# Nanobody design against a Butyricimonas faecalis immunoglobulin domain-containing protein

Target sequence: MLVIISLLFTGFTSKEEKRLDIPLMLTDMLQQNLPPKILSATPLSLEIVIKEGDRATFSITFEKAEAGAKVSVTREGGSLGENCIYSSNESSVNVTIINTRMEDAGRYVITLTNKYGSTSILFSVYVAPDFTISE

Starting nanobody, numbered sequentially rather than by an antibody scheme: QVKLEESGGGLVQAGRSLRLSCAASEHFSSLNVMGWFRQAPGKERESVAVINLRYGLTSYADSVKGRFTISRDNAKKTLYLQMNSLKPEDTAVYYCAARYRGQNKFSSWGQGTQVTVSS

This is the structural model for those sequences.
């Protein structure tokens, strides 16, 4: 890629094209080897408090990248239950626990992995008993 | 329970800036989320800006996006709200609030600081 260095020093394109190219090429040349970047989370507290039987949901958005990121959802100290489903696209992950049980309480980790590394975020799920059922 | 004290409010002309500070009586390590709320006369209190203290993720009301910035200094135990391009609609009492880990609501509140924006 000997052309990249020439473009930075010669500035052959139009002023506007050169300015756009320079920021992109500088980013490539610096190649910081950065893991995926999380942009937002819902809920922002990263804590879900629900009643037994209810649906628990949580989600993140992350910076879109051409190569994308591999998504995994795991549970600290256990496995995901069959009632835990998740979906993702190039910029988001959504996790849903259907008909939540007491054993679903715990810490859930969303991990995003690209060729430069991984970024993780932890959500805590708290489940309260549904005392109205036991009456 | 953490004590919170706001400062930096005042009277300011529209288009100008203010920076609010919220001093906390203890380190942020036991807190989950902090934020700024505001209440104008005759209106419900509303969320302005909130920050997750572990990950630094933020959320803003649509009416302040691009103009206000929440930040914190852990060493000084202080939360900030930088308010740029102030409008008369920003006139309110501004409150600092904190939510502990494991809670489902903000349980610690400051006494508030008045911000008045004149045209």
């Amino acid at each position: 890629m000997l052309v990249i260095i020439s473009l930075l020093f010669t500035g052959f394109t139009s002023k506007e094209e050169k300015r756009l190219d320079i920021p992109l090429m500088l980013t490539d040349m610096l190649q910081q080897n950065l893991p995926p970047k999380i942009l937002s989370a819902t809920p922002l507290s990263l804590e879900i408090v629900i009643k037994e039987g209810d649906r628990a949901t949580f989600s993140i958005t992350f910076e879109k990248a051409e190569a994308g990121a591999k998504v995994s959802v795991t549970r600290e100290g256990g496995s995901l239950g069959e009632n835990c489903i998740y979906s993702s696209n190039e910029s988001s992950v959504n996790v849903t626990i259907i008909n939540t049980r007491m054993e679903d309480a715990g810490r859930y980790v969303i991990t995003l992995t690209n060729k430069y590394g991984s970024t993780s975020i932890l959500f805590s799920v708290y489940v309260a008993p549904d005392f109205t059922i036991s009456e | 329970q953490v004590k919170l004290e706001e400062s930096g409010g005042g009277l300011v002309q529209a288009g100008r800036s203010l920076r609010l500070s919220c001093a906390a009586s203890e380190h942020f390590s036991s807190l989950n989320v902090m934020g700024w709320f505001r209440q104008a006369p005759g209106k419900e209190r509303e969320s302005v800006a909130v920050i997750n203290l572990r990950y630094g993720l933020t959320s803003y009301a649509d009416s302040v996006k691009g103009r206000f910035t929440i930040s914190r200094d852990n060493a000084k135990k202080t939360l900030y709200l930088q308010m740029n391009s102030l409008k008369p609609e920003d006139t309110a009492v501004y409150y600092c609030a904190a939510r502990y880990r494991g809670q489902n609501k903000f349980s610690s509140w400051g006494q508030g600081t008045q911000v008045t924006v004149s045209s």

All structures and outcomes here are computed, not measured by experiment.

## Contacts from CDR2 and CDR3

The first design combines L57N in CDR2, where leucine rests against target I38, with R99Y in CDR3, where arginine forms a salt bridge with target E47. This binder is predicted to fall far short of the starting nanobody, our initial incumbent. No reliable pose emerges. Losing either the hydrophobic contact or the charge pair could be responsible.

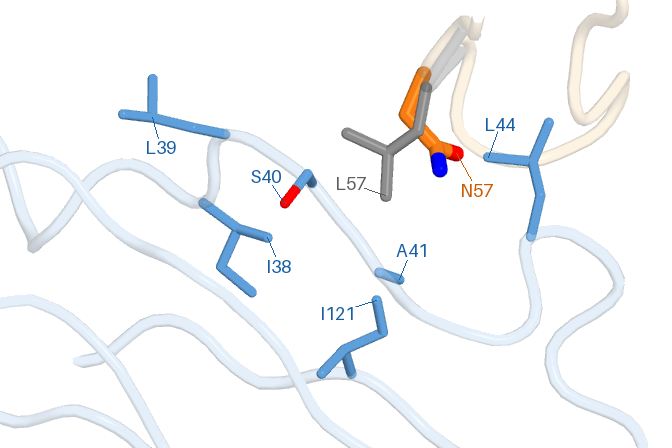
L57N overlaid on the earlier pose near target I38, L44 and I121, with the old side chain gray, the new one orange and target residues blue. Throughout, dashed lines are the polar contacts of just the one model drawn; the discussion ignores those that don't recur across predictions.

Next come F28L, at a CDR1 position without consistent target contact, and N104K, where CDR3 leans on target V49. The variant is a roughly equivalent binder in the prediction, so the incumbent stays. L28 makes no lasting contact and K104 only grazes V49, suggesting that neither original side chain is essential.

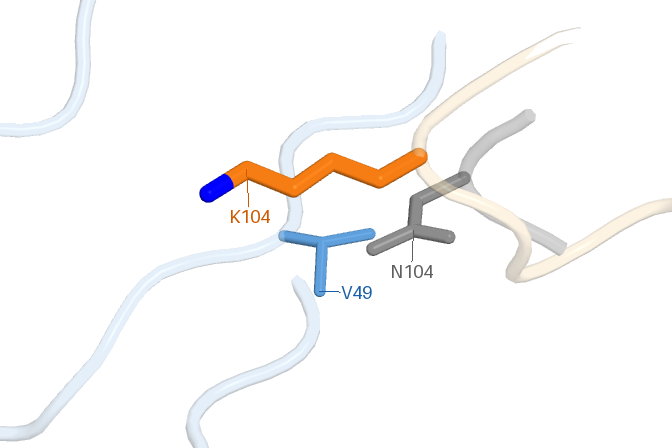
N104K beside target V49.

G102N adds a side chain to a CDR3 glycine whose backbone hydrogen-bonds to target E47. When it is introduced, predicted binding declines. N102 keeps that bond and also hydrogen-bonds and packs against target Y126, so the contacts don't explain the drop. The loop may need glycine's conformational freedom.

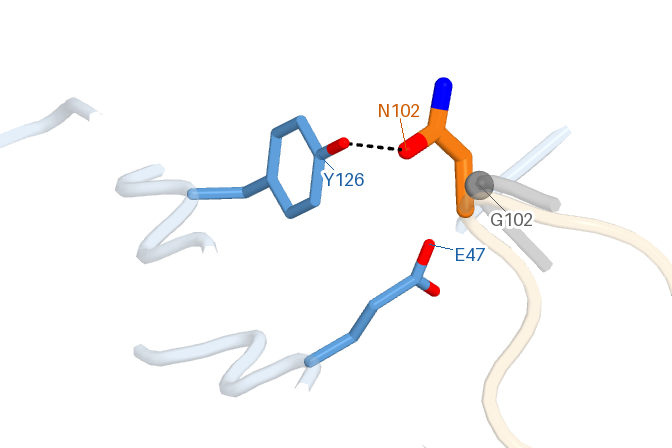
G102N with target E47 and Y126.

N52F and T58W both enlarge CDR2 residues. N52 hydrogen-bonds to the backbone of target L44 and packs against L44 and L46, while T58 just brushes L44. The variant should bind far less tightly than the incumbent. It has no credible pose: phenylalanine cannot supply that hydrogen bond, and either ring might crowd the target loop.

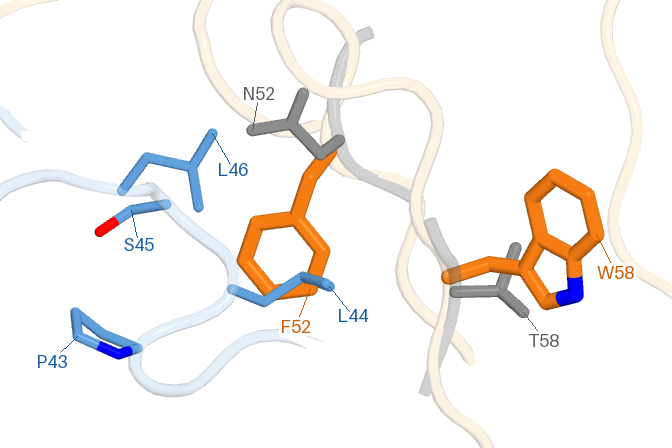
N52F and T58W overlaid on the earlier pose, by target P43 to L46.

N52D and L57I are subtler substitutions for the residues contacting target L44, L46 and I38. The binder bearing them is predicted to perform about like the incumbent and is not carried forward. It docks differently, however, with D52 against target M102 and P129, and I57 against Y126 and A128. The tie therefore doesn't show that the original site tolerates either change.

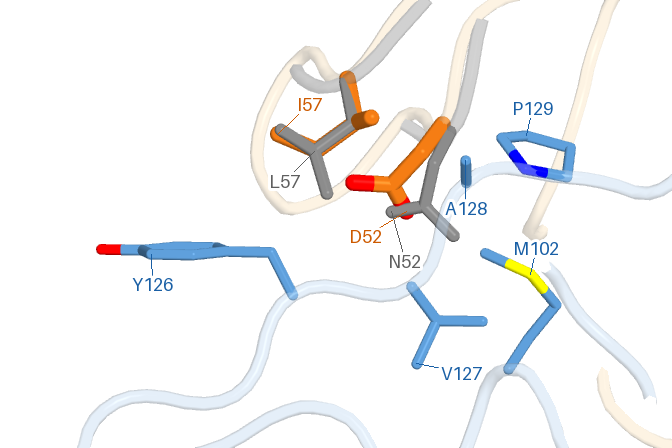
N52D and L57I near target M102, Y126, A128 and P129, with the old binder overlaid on the new pose.

L57P replaces the leucine touching target I38, and its companion R101F replaces a CDR3 arginine that scarcely reaches target E47. This variant is a far weaker binder computationally. The model finds no convincing placement. Proline may distort CDR2, though its effect cannot be separated from the phenylalanine's.

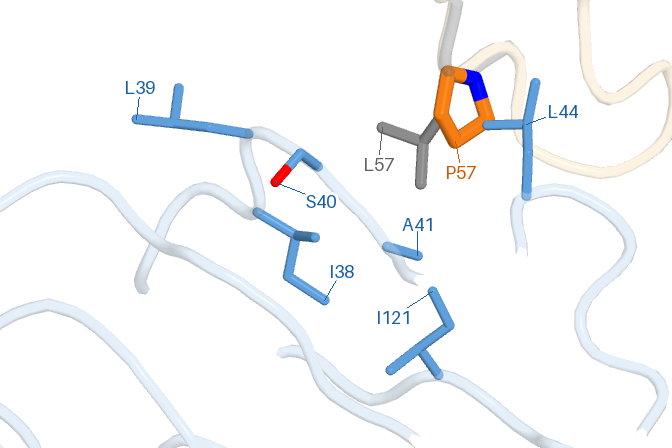
L57P overlaid on the earlier pose near target I38, L44 and I121.

Y55L changes a CDR2 tyrosine that packs against target L46 and I121 and hydrogen-bonds to the backbone of L122. With this substitution alone, predicted binding falls sharply. No dependable pose remains. Leucine is hydrophobic but shorter and has no hydroxyl, so the site probably needs tyrosine's combination of packing and polar reach.

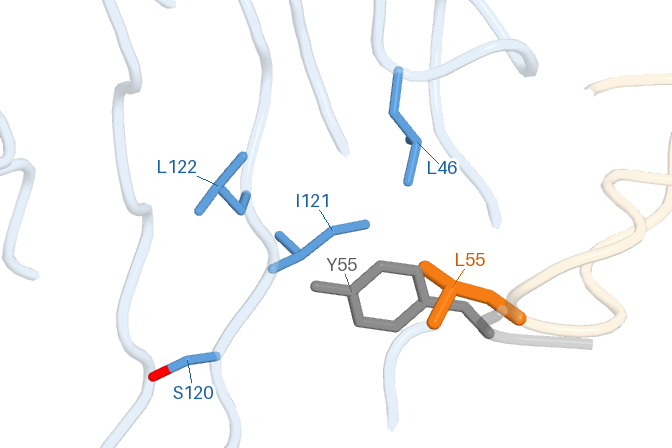
Y55L beside target L46, I121 and L122.

## The edges of the interface and target E47

S59P in CDR2 and R101L in CDR3 replace residues that only skim target L44 and E47, respectively. The variant should bind much less tightly than the incumbent. Again the pose is uncertain. Such light contacts hardly account for that, so altered loop shape is a possible cause.

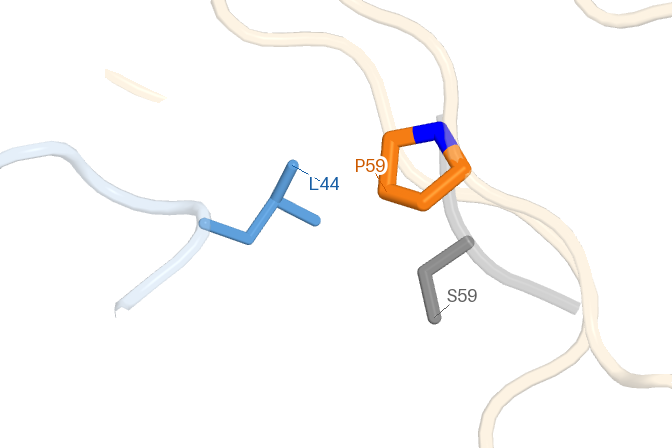
S59P beside target L44.

R101Y revisits the arginine at the fringe of target E47, alongside K105R at a CDR3 position with no steady contact. The binder bearing both is predicted to outperform the incumbent and takes its place. Y101 still barely reaches E47 and R105 makes no consistent contact, leaving the gain unexplained and neither substitution individually credited.

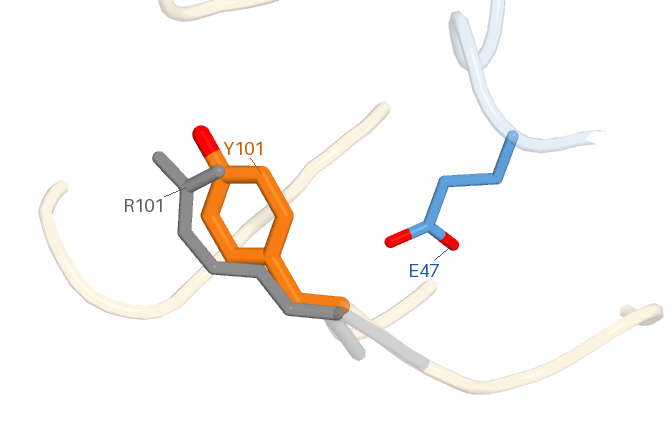
R101Y beside target E47.

Y101L then swaps that lightly touching tyrosine alone. Set against the new incumbent, the variant is a weaker binder in the prediction. Leucine grazes target E47 just as tyrosine does, so tyrosine's advantage may lie in supporting CDR3 itself.

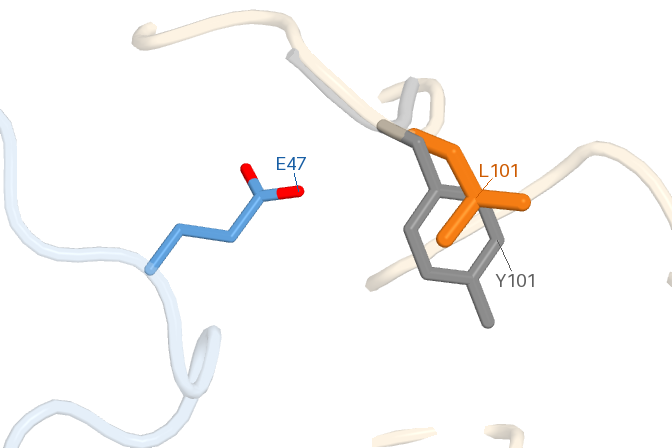
Y101L beside target E47.

Y101V and G102Q change the same tyrosine and the glycine whose backbone binds target E47. When both are introduced, computed binding declines steeply. V101 still skims E47, and Q102 keeps the backbone bond while packing against target Y126, but binder N32 loses its hydrogen bond to E47. Either substitution could contribute, since changing each position alone is also unfavorable.

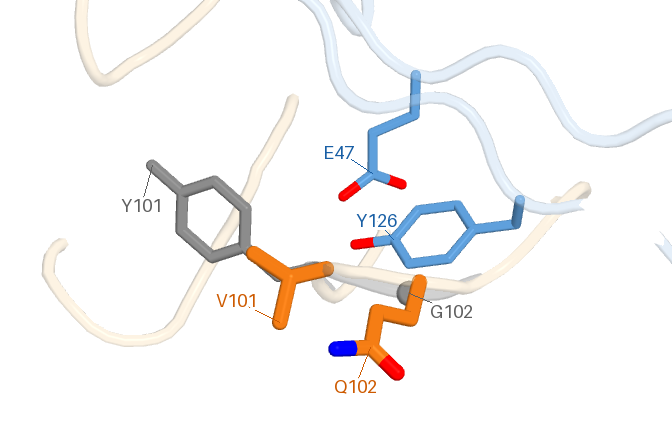
Y101V and G102Q with target E47 and Y126.

R99K keeps the positive charge at a position that, in the current incumbent, merely brushes target S45 and no longer shows its original salt bridge. The variant should bind more tightly, and it becomes the incumbent. K99 packs against S45 and forms a salt bridge with target E47, although binder N32 loses its bond to E47. The shorter lysine probably positions its charge better here.

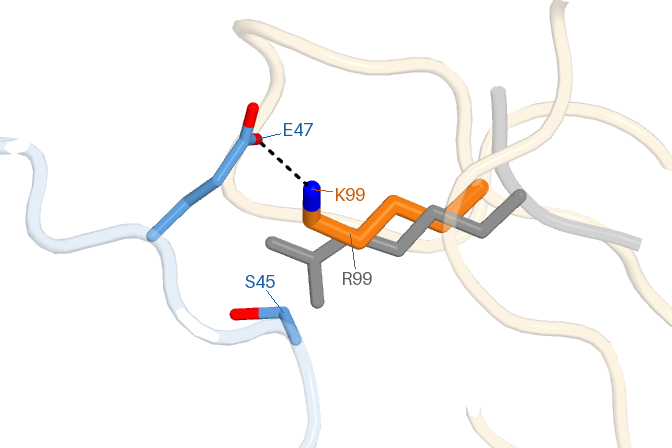
R99K with target S45 and E47.

## Around the target's L44 loop and I121 strand

L57M lengthens the residue against target I38, while R105G strips a side chain with no steady contact. This binder is predicted to underperform the incumbent by a wide margin. M57 trades I38 for target S40, A41, L46 and I121, and binder Y55 loses its hydrogen bond to L122. Methionine may intrude on the tyrosine's site, though glycine could also loosen CDR3.

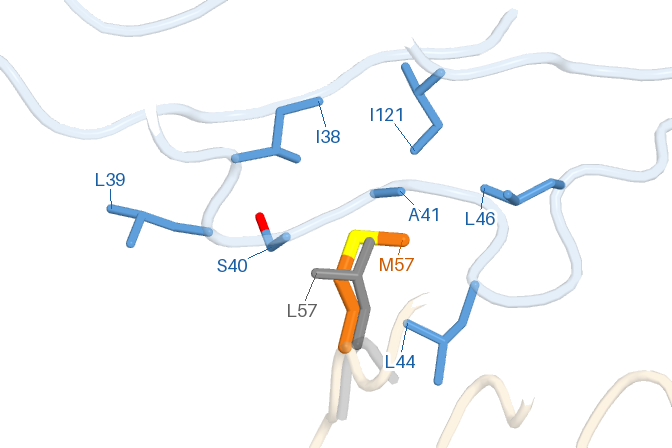
L57M among target I38, S40, A41, L46 and I121.

V33L enlarges a CDR1 residue lying against target S45, and N104P replaces the asparagine against target V49. The variant is a stronger binder in the prediction, so both substitutions are carried forward. L33 reaches target L44 as well as S45, while P104 has no stable contact. Extra hydrophobic packing or a stiffer CDR3 could explain the gain.

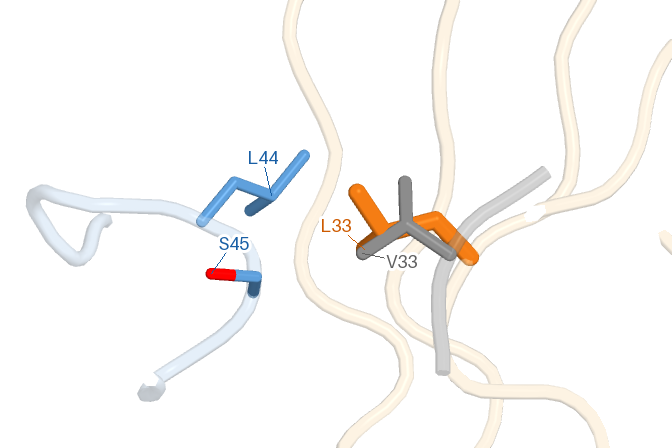
V33L with target L44 and S45.

N32Q lengthens the CDR1 residue that packs against target S45 and hydrogen-bonds to its backbone. It comes with Y55W, at the tyrosine contacting target L46, I121 and L122. Together they make predicted binding drop sharply. Q32 preserves its contacts, but W55 keeps only I121, and binder G102 loses its bond to E47. The bulkier ring, lacking a hydroxyl, is the likelier culprit, though it isn't tested alone.

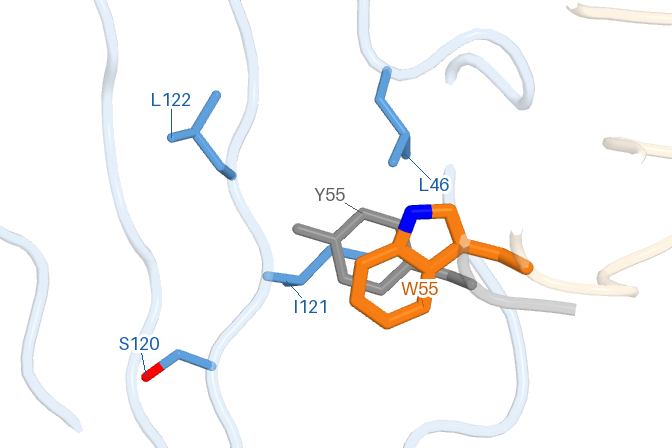
Y55W beside target L46, I121 and L122.

L57A trims the leucine against target I38 to a methyl group. The variant should bind far less tightly than the incumbent. A57 only brushes target L44, and binder Y55 loses both its I121 packing and its L122 bond. Binder P104 gains contact with target V49, which does not compensate. L57 apparently helps seat Y55 as well as covering I38.

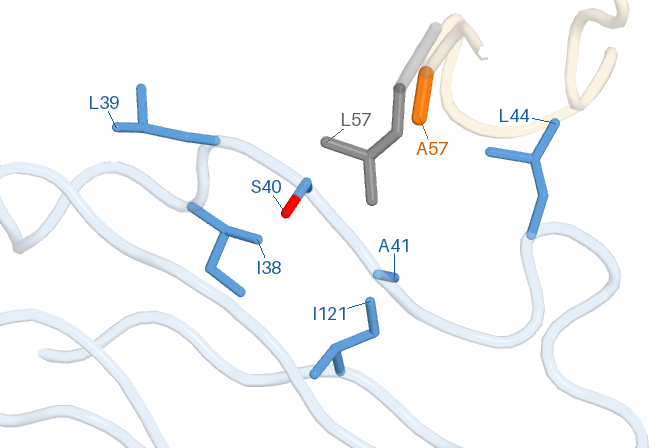
L57A near target I38, L44 and I121.

## What this target wants

The best design carries V33L, R99K, R101Y, N104P and K105R. It is predicted to bind far better than the starting nanobody, with a confidently modelled interface.

Final sequence: QVKLEESGGGLVQAGRSLRLSCAASEHFSSLNLMGWFRQAPGKERESVAVINLRYGLTSYADSVKGRFTISRDNAKKTLYLQMNSLKPEDTAVYYCAAKYYGQPRFSSWGQGTQVTVSS

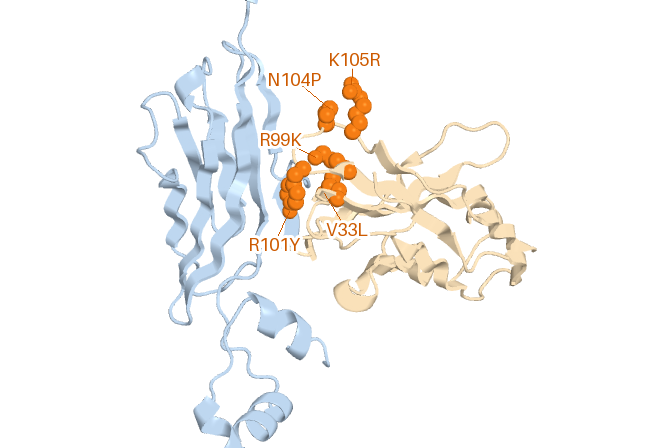
The final complex, with the target pale blue, the binder pale orange and side chains that differ from the start as orange spheres.

The predictions favor a binder that grips the target's L44–L46 loop and the neighboring strands. Keep the compact amides of binder N32 and N52, which hydrogen-bond to the backbones of target S45 and L44, with hydrophobic L33 and V50 packing against L44. In CDR2, keep Y55 for its ring against target L46 and I121 and its bond to L122, and L57 for its fit against I38.

For target E47, the predictions favor a positive charge at binder position 99, preferably lysine, and a backbone bond from G102. Tyrosine beats leucine at 101 despite making little contact.

Avoid replacing Y55, resizing L57 or giving G102 a side chain. Treat proline or added bulk in CDR2 with caution, although those substitutions are only tested in pairs. Extra contacts alone are a poor guide, since the designs that add them at 57 or 102 are predicted to bind less well at this site.